Target, a DUF1684 domain-containing protein from Bacteroidota: MQSYRDSVDQVFADPERSILPEADLEHFDGLHYFEIDEKWRVKARFKRVYFRRSFKMKTSTDRLPVYKPYGKFIFSVDGVQYELRVYRNMDKEIQKRYGMYLFMPFTDLTNNESTYGGGRYLDFKPEDLAAGYIDFNRCYNPYCAYNSRYSCPVPPLENHLELAVEAGVKKWHD

Starting binder, an 80-residue minibinder: GDDDDDETAEELAALRAEFEADMESLFEYFAEKFEKLFERLKNGEDPEKVLEEMEDAYEALMVLIEAPIEGFLEAEEAIQ

In silico complex, binder last:
């Protein structure tokens, strides 16, 4: 986890690779994270769902990429059960490039407080679905948290958690 | 048959097609993963490490197959 976070910081600090606006790049001193906490590696059951309609996912721009619900994770935190849907991008070029990668955008009670107001993301490969947990310590920000020129999916309302997920990346600041 | 029977048959056919495509994609993904692991052995990489990764991939595949099967059976029951 820490070496991954260091690697991300090196990309963000590099003028040729960074997505940061030039002004922010000049003062970049690393992304901020919650401490890694095993509580947020949550035991979860993956359920594949079939026969669901594709839909146009809202973004921060006029772009409306087509996604389809692939399945959902069912999990509990402090005795309360939650669900998060996992989506597949239906663009053929994206599927050819990324294969079976699945996308889980979500919001929670930390958004616009300690974390980005537009929510956070997790990605899953097939073997990640079989792992039997969600590791929220790995969640990352949409590029829009760092640079508004990007077009970023807005988490669907069904993927809002009435839970403070104090894990992963914190909001970007000045 | 009547329109309801034709619609049910079309829905079941579409479900089977989606399930078959899903299973094909999963097996293709893991087949490619095993091919890459096999090439690493041929190129002289540490065989104990590569074989451990093969075992992990096999276990993930076997666990992952259950979700599509359960999802298919559940969806099939809902149509009928």
């Amino acid at each position: 986890m820490q070496s991954y976070r260091d690697s991300v910081d090196q990309v963000f600090a590099d003028p040729e690779r960074s997505i940061l606006p030039e002004a922010d790049l000049e003062h970049f001193d690393g992304l901020h994270y919650f401490e890694i906490d095993e509580k947020w590696r949550v035991k979860a059951r993956f359920k594949r769902v079939y026969f669901r309609r594709s839909f146009k996912m809202k973004t921060s721009t006029d772009r409306l990429p087509v996604y389809k619900p692939y399945g959902k994770f069912i999990f509990s935190v402090d005795g309360v059960q939650y669900e998060l849907r996992v989506y597949r991008n239906m663009d053929k070029e994206i599927q050819k490039r990324y294969g079976m990668y699945l996308f889980m955008p979500f919001t929670d009670l930390t958004n616009n407080e300690s974390t980005y107001g537009g929510g956070r993301y997790l990605d899953f490969k097939p073997e990640d679905l079989a792992a039997g947990y969600i590791d929220f310590n790995r969640c990352y920000n949409p590029y829009c948290a760092y640079n508004s020129r990007y077009s970023c999916p807005v988490p669907p309302l069904e993927n809002h958690l009435e839970l403070a997920v104090e894990a992963g990346v914190k909001k970007w600041h000045d | 048959g009547d329109d309801d029977d034709d619609e049910t048959a079309e829905e079941l056919a579409a479900l089977r097609a989606e399930f078959e495509a899903d299973m094909e994609s999963l097996f293709e993904y893991f087949a490619e993963k095993f091919e890459k692991l096999f090439e690493r052995l041929k190129n002289g990489e540490d065989p104990e490490k590569v074989l451990e990764e093969m075992e992990d991939a096999y276990e993930a595949l076997m666990v992952l197959i259950e979700a599509p099967i359960e999802g298919f059976l559940e969806a099939e029951e809902a149509i009928q």

The site on the target is a mixed surface. Strand residues Phe46, Lys47, Arg48, Lys68 and Tyr70 supply much of its positive charge. Loop residues Tyr50 and Phe51 add aromatic rings, with Met100 and Lys125 in other loops. A helix contributes Pro126, Glu127, Leu129 and Ala130. The binder lays two helices across this. In the starting model, helix 1 faces the target with Glu11, Leu15, Glu18, Phe19, Asp22, Leu26, Tyr29, Phe30 and Lys33, and helix 2 with Ala60, Val63, Leu64, Ala67, Pro68, Glu74 and Ile79. The structures are models and each effect on binding is a calculated estimate; nothing here was measured at the bench.

Each variant below was built on the working design, meaning the best one so far.

## Variant 1: Glu18 to Tyr, Tyr29 to Phe

Both positions are on the binder's helix 1. Glu18 formed salt bridges with the target's Arg48 and Lys68, lay against Tyr50 and hydrogen-bonded to the backbone of Phe51. Tyr29 sat against the target's Pro126 and Glu127, with a hydrogen bond to Glu127.

What this pair of substitutions produces, where the target is concerned, is much weaker predicted binding. The working design was kept. The model gave no reliable placement for the variant, so its new contacts can't be read. A likely factor is charge: Tyr can't replace Glu as a partner for Arg48 and Lys68. Phe29 also lacks the hydroxyl of Tyr, and the two effects can't be separated here.

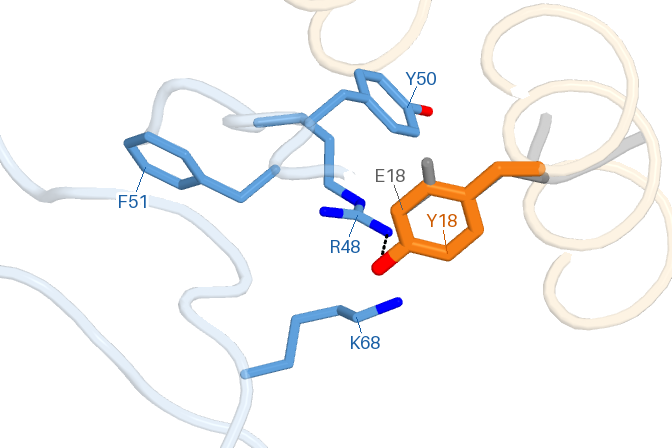
Close-up of Glu18 to Tyr, with the old side chain in gray, the new one in orange and the target's Arg48, Tyr50, Phe51 and Lys68 in blue. These views use one predicted model apiece and draw its polar contacts as dashes; the text follows the consensus of the predictions, so the two can differ.

## Variant 2: Asp22 to Gln

Asp22, one turn further along helix 1, made a salt bridge with the target's Arg48. It also packed against Tyr50 and Tyr70 and hydrogen-bonded to both.

Summary line: Asp22 to Gln and predicted binding to the target. Direction: downward, and by a large margin. The substitution was dropped. Again the modelled complex was too uncertain to give trustworthy contacts. Gln is polar but neutral, and one carbon longer than Asp, so the probable cause is the loss of the negative charge facing Arg48, perhaps made worse by the extra length.

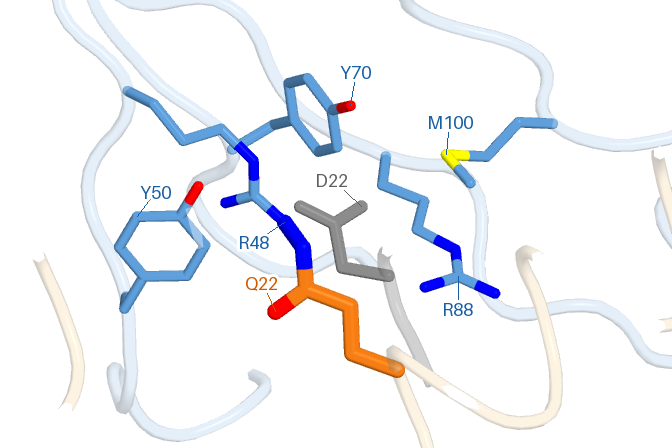
Close-up of Asp22 to Gln, with the target's Arg48, Tyr50, Tyr70, Arg88 and Met100 drawn.

## Variant 3: Glu11 to Ala

Glu11 is near the start of helix 1, where its side chain rested on the target's Phe51. It had no salt bridge there.

Predicted binding verdict, Glu11 to Ala in the binder: improved. This substitution was carried forward, so the working design now had Ala11. The new residue still touched Phe51, while Leu26 elsewhere on helix 1 lost its contact with the target's Met100. A reasonable inference is that a small nonpolar side chain sits more comfortably against an aromatic ring than a charged one with no partner.

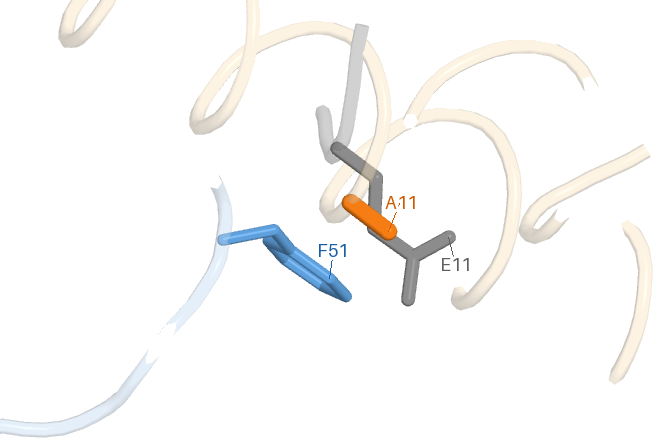
Close-up of Glu11 to Ala, with the target's Phe51 drawn.

## Variant 4: Lys42 to Glu, Glu66 to Thr

Lys42 is towards the end of helix 1 and Glu66 is in helix 2. Neither had a lasting contact with the target in the working design.

In the Lys42 to Glu, Glu66 to Thr variant, the bond with the target is predicted to be weaker than in the working design, which therefore stayed unchanged. The new residues didn't reach the target either. Around them, Leu26 regained Met100 and Leu64 picked up Ala130, while Ala67 lost Phe46. Those shifts don't explain the drop, and the contacts offer no better reason.

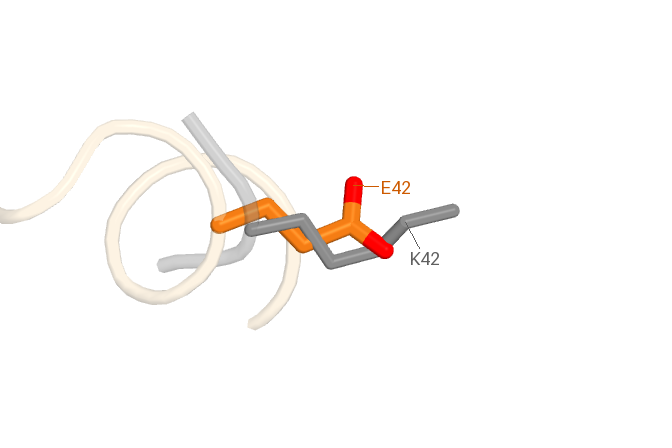
Close-up of Lys42 to Glu, where no target residue is near enough to be drawn.

## Variant 5: Val63 to Ile, Ala67 to Asn

These two are one turn apart on helix 2. Val63 packed on the target's Ala130, and Ala67 on Phe46.

What this double substitution produces, where the target is concerned, is essentially unaltered predicted binding. Neither change was kept. Ile63 still covered Ala130. Asn67 stayed on Phe46 and added hydrogen bonds to the backbone of Phe46 and Arg48, and Leu64 gained Ala130. New hydrogen bonds don't always bring a net gain; one plausible reason is that a polar side chain must give up water to make them.

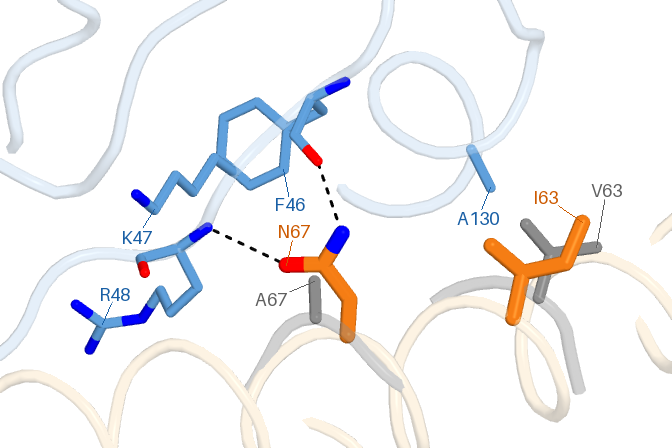
Close-up of Ala67 to Asn and Val63 to Ile, with the target's Phe46, Lys47, Arg48 and Ala130 drawn.

## Variant 6: Asp22 to Asn, Leu26 to Met

In the working design, Asp22 still had its salt bridge with the target's Arg48 and its hydrogen bonds to Tyr50 and Tyr70. Leu26, the next turn along, packed on Pro126.

Summary line: Asp22 to Asn plus Leu26 to Met, and predicted binding to the target. Direction: downward, again by a lot. The working design stood. No dependable placement came out of the model, so the new contacts are unknown. Asn is nearly the same size as Asp but has no charge, which makes the lost pairing with Arg48 the likelier culprit. Met26 may have contributed, since it was never tried alone.

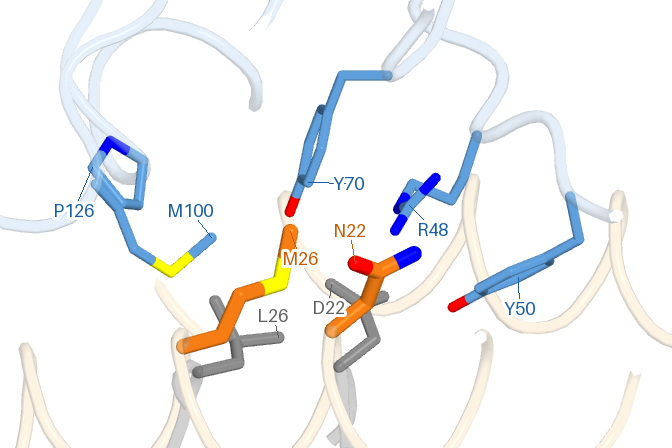
Close-up of Asp22 to Asn and Leu26 to Met, laid onto the pose of the earlier design, with the target's Arg48, Tyr50, Tyr70, Met100 and Pro126 drawn.

## Variant 7: Glu53 to Gln, Pro68 to Ser

Both are on helix 2. Glu53 had no steady contact with the target, whereas Pro68 packed on the target's Tyr50.

Predicted binding verdict, Glu53 to Gln with Pro68 to Ser in the binder: greatly improved. Both substitutions went into the working design. Gln53 still touched nothing steadily. Ser68 kept its place on Tyr50 and added a hydrogen bond to it. Nearby, Leu64 exchanged Leu129 for Ala130, and Ala67 lost Phe46. Proline fits poorly inside a helix, so removing it may have let helix 2 sit better, but the two changes came together and the credit can't be divided.

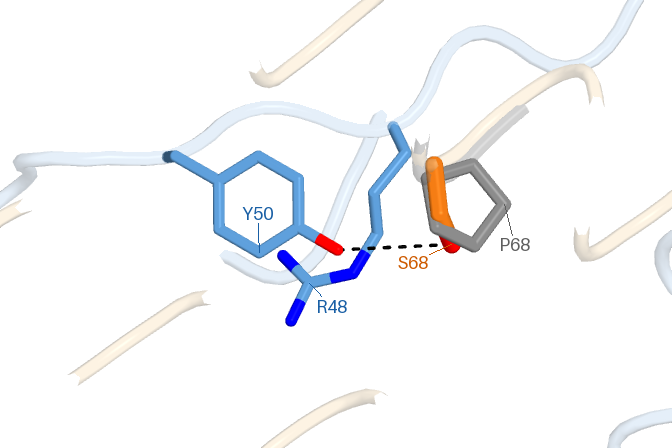
Close-up of Pro68 to Ser, with the target's Arg48 and Tyr50 drawn.

## Variant 8: Ala11 to Phe, Leu64 to Phe

Ala11 rested on the target's Phe51. Leu64, on helix 2, was packed among Phe46, Pro126 and Ala130.

In the Ala11 to Phe, Leu64 to Phe variant, the bond with the target is predicted to be weaker than in the working design, so neither was adopted. Phe11 still met Phe51. Phe64 reached Phe46, Tyr70, Pro126 and Leu129 but gave up Ala130. Elsewhere, Phe30 lost Glu127 and Ser68 lost its hydrogen bond to Tyr50. Bulk is the likely problem, as larger rings may push neighboring contacts out of place, though which ring matters more is unclear.

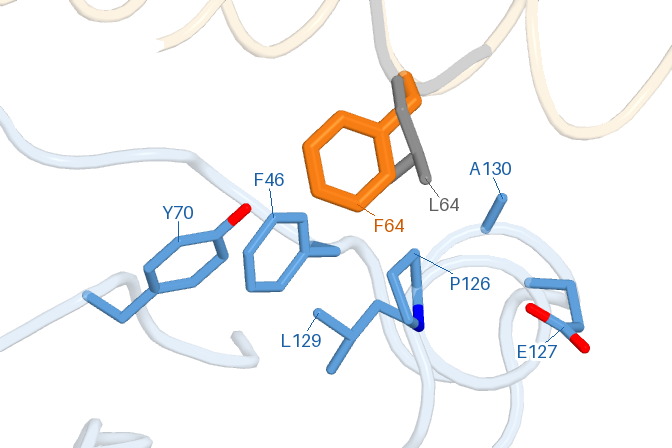
Close-up of Leu64 to Phe, with the target's Phe46, Tyr70, Pro126, Glu127, Leu129 and Ala130 drawn.

## Variant 9: Tyr29 to Leu, Ile79 to Val

Tyr29 now touched the target's Met100, Pro126 and Glu127, and hydrogen-bonded to Glu127. Ile79, near the end of helix 2, packed on Phe51.

What Tyr29 to Leu with Ile79 to Val produces, where the target is concerned, is far weaker predicted binding. The working design was retained. Leu29 held on to Pro126 only, while Val79 still covered Phe51. Phe30 also lost Pro126, and Ala67 gained Phe46. Since Leu has neither a ring nor a hydroxyl, position 29 is the more probable source of the loss, but the pair doesn't prove it.

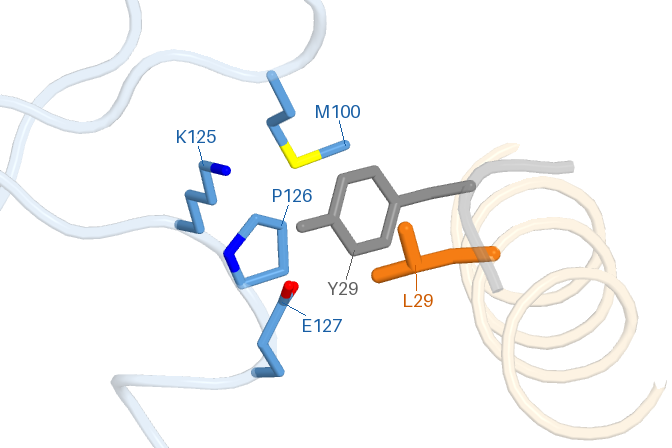
Close-up of Tyr29 to Leu, with the target's Met100, Lys125, Pro126 and Glu127 drawn.

## Variant 10: Ala60 to Lys

Ala60, on helix 2, lay against the target's Glu127.

Summary line: Ala60 to Lys and predicted binding to the target. Direction: none to speak of. Ala60 stayed. The longer Lys touched both Glu127 and Ala130, while Phe30 lost Pro126. Lys has a charge opposite to that of Glu127, yet the model showed no salt bridge between them, which may be why the extra reach brought nothing.

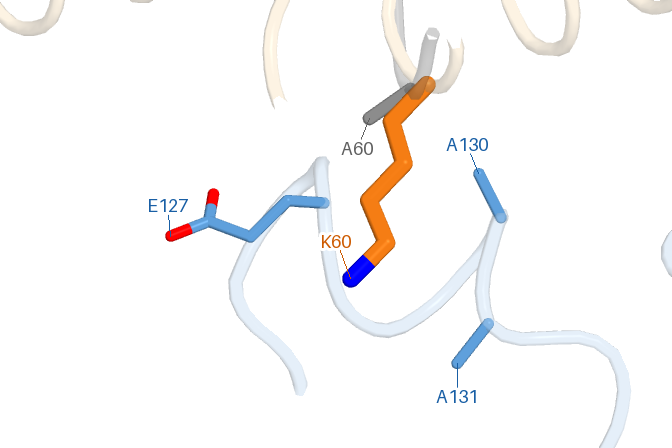
Close-up of Ala60 to Lys, with the target's Glu127, Ala130 and Ala131 drawn.

## Variant 11: Lys33 to Arg

Lys33, on helix 1, packed on the target's Glu127 and formed a salt bridge with it.

Predicted binding verdict, Lys33 to Arg in the binder: steady. Lys33 remained in the working design. Arg33 kept the salt bridge but not the packing. Both side chains are long and positively charged, so either seems able to answer Glu127.

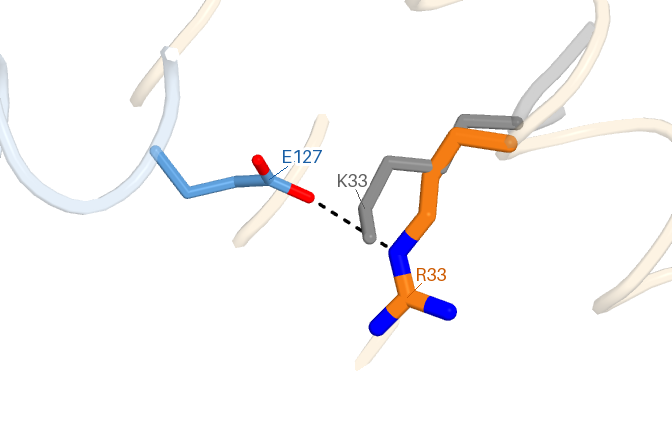
Close-up of Lys33 to Arg, with the target's Glu127 drawn.

## Variant 12: Ala14 to Asn, Glu74 to Arg

Ala14, on helix 1, only grazed the target's Phe51. Glu74, on helix 2, had a salt bridge with Lys47.

In the Ala14 to Asn, Glu74 to Arg variant, the bond with the target is predicted to be about as strong as in the working design, which was left alone. Asn14 made the same light contact. Arg74 put a positive charge near the positive Lys47, which would be expected to hurt. That it didn't suggests this salt bridge counts for little, unless Asn14 hid a cost.

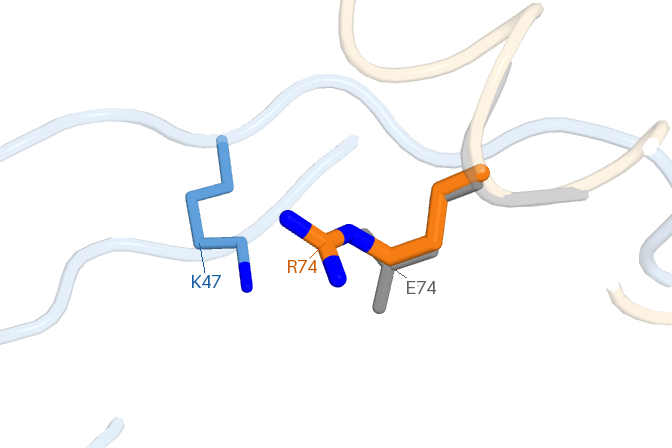
Close-up of Glu74 to Arg, with the target's Lys47 drawn.

## Variant 13: Phe19 to Tyr

Phe19, on helix 1, packed on the target's Tyr50.

What Phe19 to Tyr produces, where the target is concerned, is practically unaltered predicted binding. Phe19 was kept. Tyr19 packed on Tyr50 as before, and its hydroxyl found no recorded partner. The aromatic ring, common to both, is probably what matters.

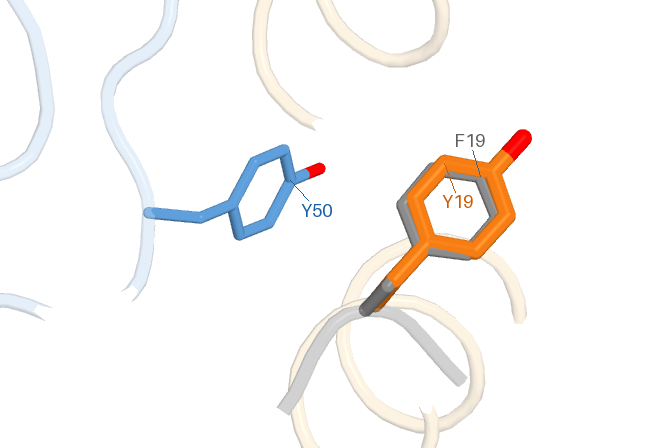
Close-up of Phe19 to Tyr, with the target's Tyr50 drawn.

## Variant 14: Leu64 to Pro

Leu64 still packed on the target's Phe46, Pro126 and Ala130 from helix 2.

Summary line: Leu64 to Pro and predicted binding to the target. Direction: steeply downward. Leu64 stayed in place. Pro64 made only faint contact with Pro126 and Leu129. Glu18 lost its hydrogen bond to the backbone of Phe51, and Ser68 lost Tyr50 altogether. Leu26 gained Met100 and Pro126, and Val63 gained Leu129, without making up for it. Proline tends to disrupt helices, which would fit losses spread beyond position 64.

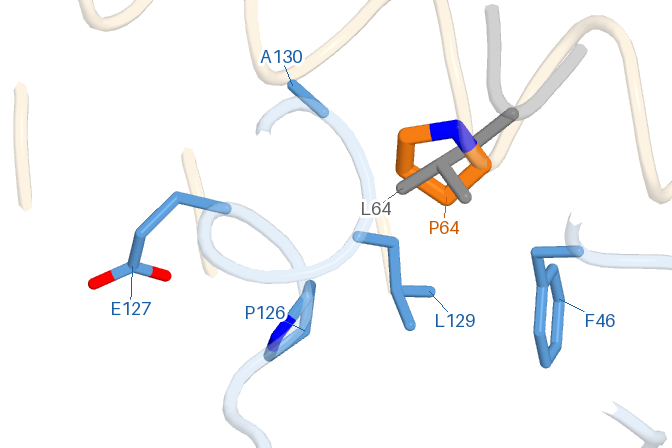
Close-up of Leu64 to Pro, with the target's Phe46, Pro126, Glu127, Leu129 and Ala130 drawn.

## Variant 15: Phe30 to Tyr

Phe30, on helix 1, packed on the target's Pro126 and Glu127.

Predicted binding verdict, Phe30 to Tyr in the binder: steady. The working design kept Phe30. Tyr30 touched the same two residues more lightly. Its ring is much like that of Phe, which may be enough at this spot.

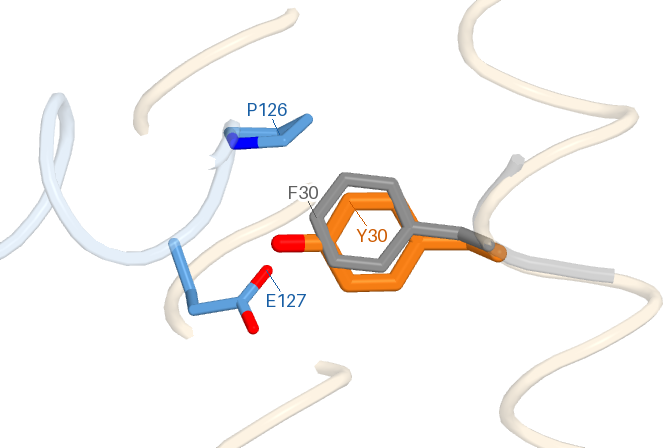
Close-up of Phe30 to Tyr, with the target's Pro126 and Glu127 drawn.

## Variant 16: Leu64 to Val

Here Leu64, with its contacts to the target's Phe46, Pro126 and Ala130, was shortened by one carbon.

In the Leu64 to Val variant, the bond with the target is predicted to be about as strong as in the working design, so Leu64 stayed. Val64 made slight contact with Pro126 and Ala130 and lost Phe46. Leu26 gained Pro126, and Ser68 lost its hydrogen bond to Tyr50. Val is still nonpolar, and the new Leu26 contact may have offset the loss.

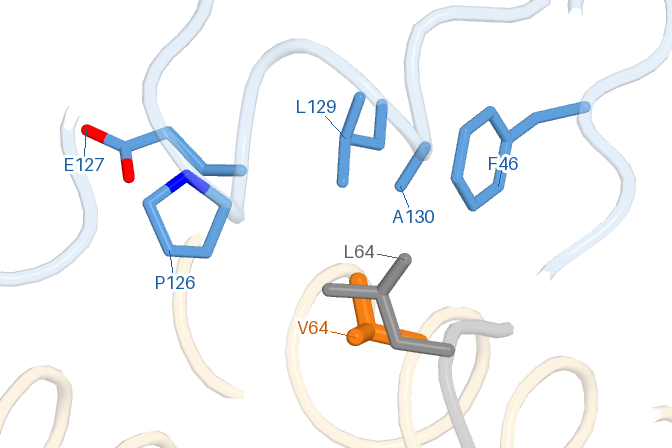
Close-up of Leu64 to Val, with the target's Phe46, Pro126, Glu127, Leu129 and Ala130 drawn.

## Where it ended up

The best design overall was the one from variant 7, carrying Glu11 to Ala, Glu53 to Gln and Pro68 to Ser. It is predicted to bind far better than the start, with a confidently modelled interface.

Final binder: GDDDDDETAEALAALRAEFEADMESLFEYFAEKFEKLFERLKNGEDPEKVLEQMEDAYEALMVLIEASIEGFLEAEEAIQ

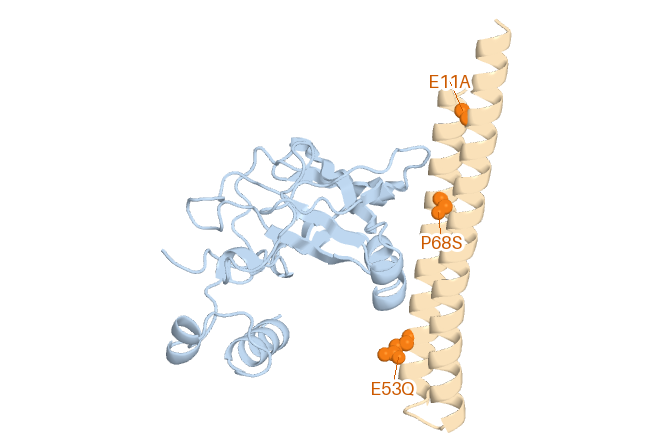
The whole final complex, with the target in pale blue, the binder in pale orange and the side chains that differ from the start as orange spheres.

## What this target wants from a binder

The predictions favor a negative charge at binder position 22, facing the target's Arg48. Both neutral replacements went with large losses, and Gln did so on its own. Glu18 probably plays a similar role towards Arg48 and Lys68, though it was only tested together with Tyr29. Tyr29 itself looks worth keeping for Pro126 and Glu127: both variants that changed it fell far, but each carried a second substitution.

Around Tyr50 and Pro126, positions 19 and 30 want an aromatic ring, and Phe or Tyr served equally well. Position 33 wants a long positive side chain for Glu127, whether Lys or Arg. Position 64 wants a modest nonpolar one: Leu and Val scored alike, Pro was very poor, and Phe was part of a weaker pair. Against Phe51, small and nonpolar Ala at position 11 is favored over Glu.

The things to avoid are neutralizing Asp22 and putting proline within helix 2 at position 64. Position 68 points the same way, though Pro68 to Ser arrived along with Glu53 to Gln. Extra contacts are no guarantee either: Lys60 and the Asn67 pair both added some without any predicted gain. Residues away from the interface still deserve care, since changing Lys42 and Glu66 together was predicted to hurt for reasons the contacts don't show.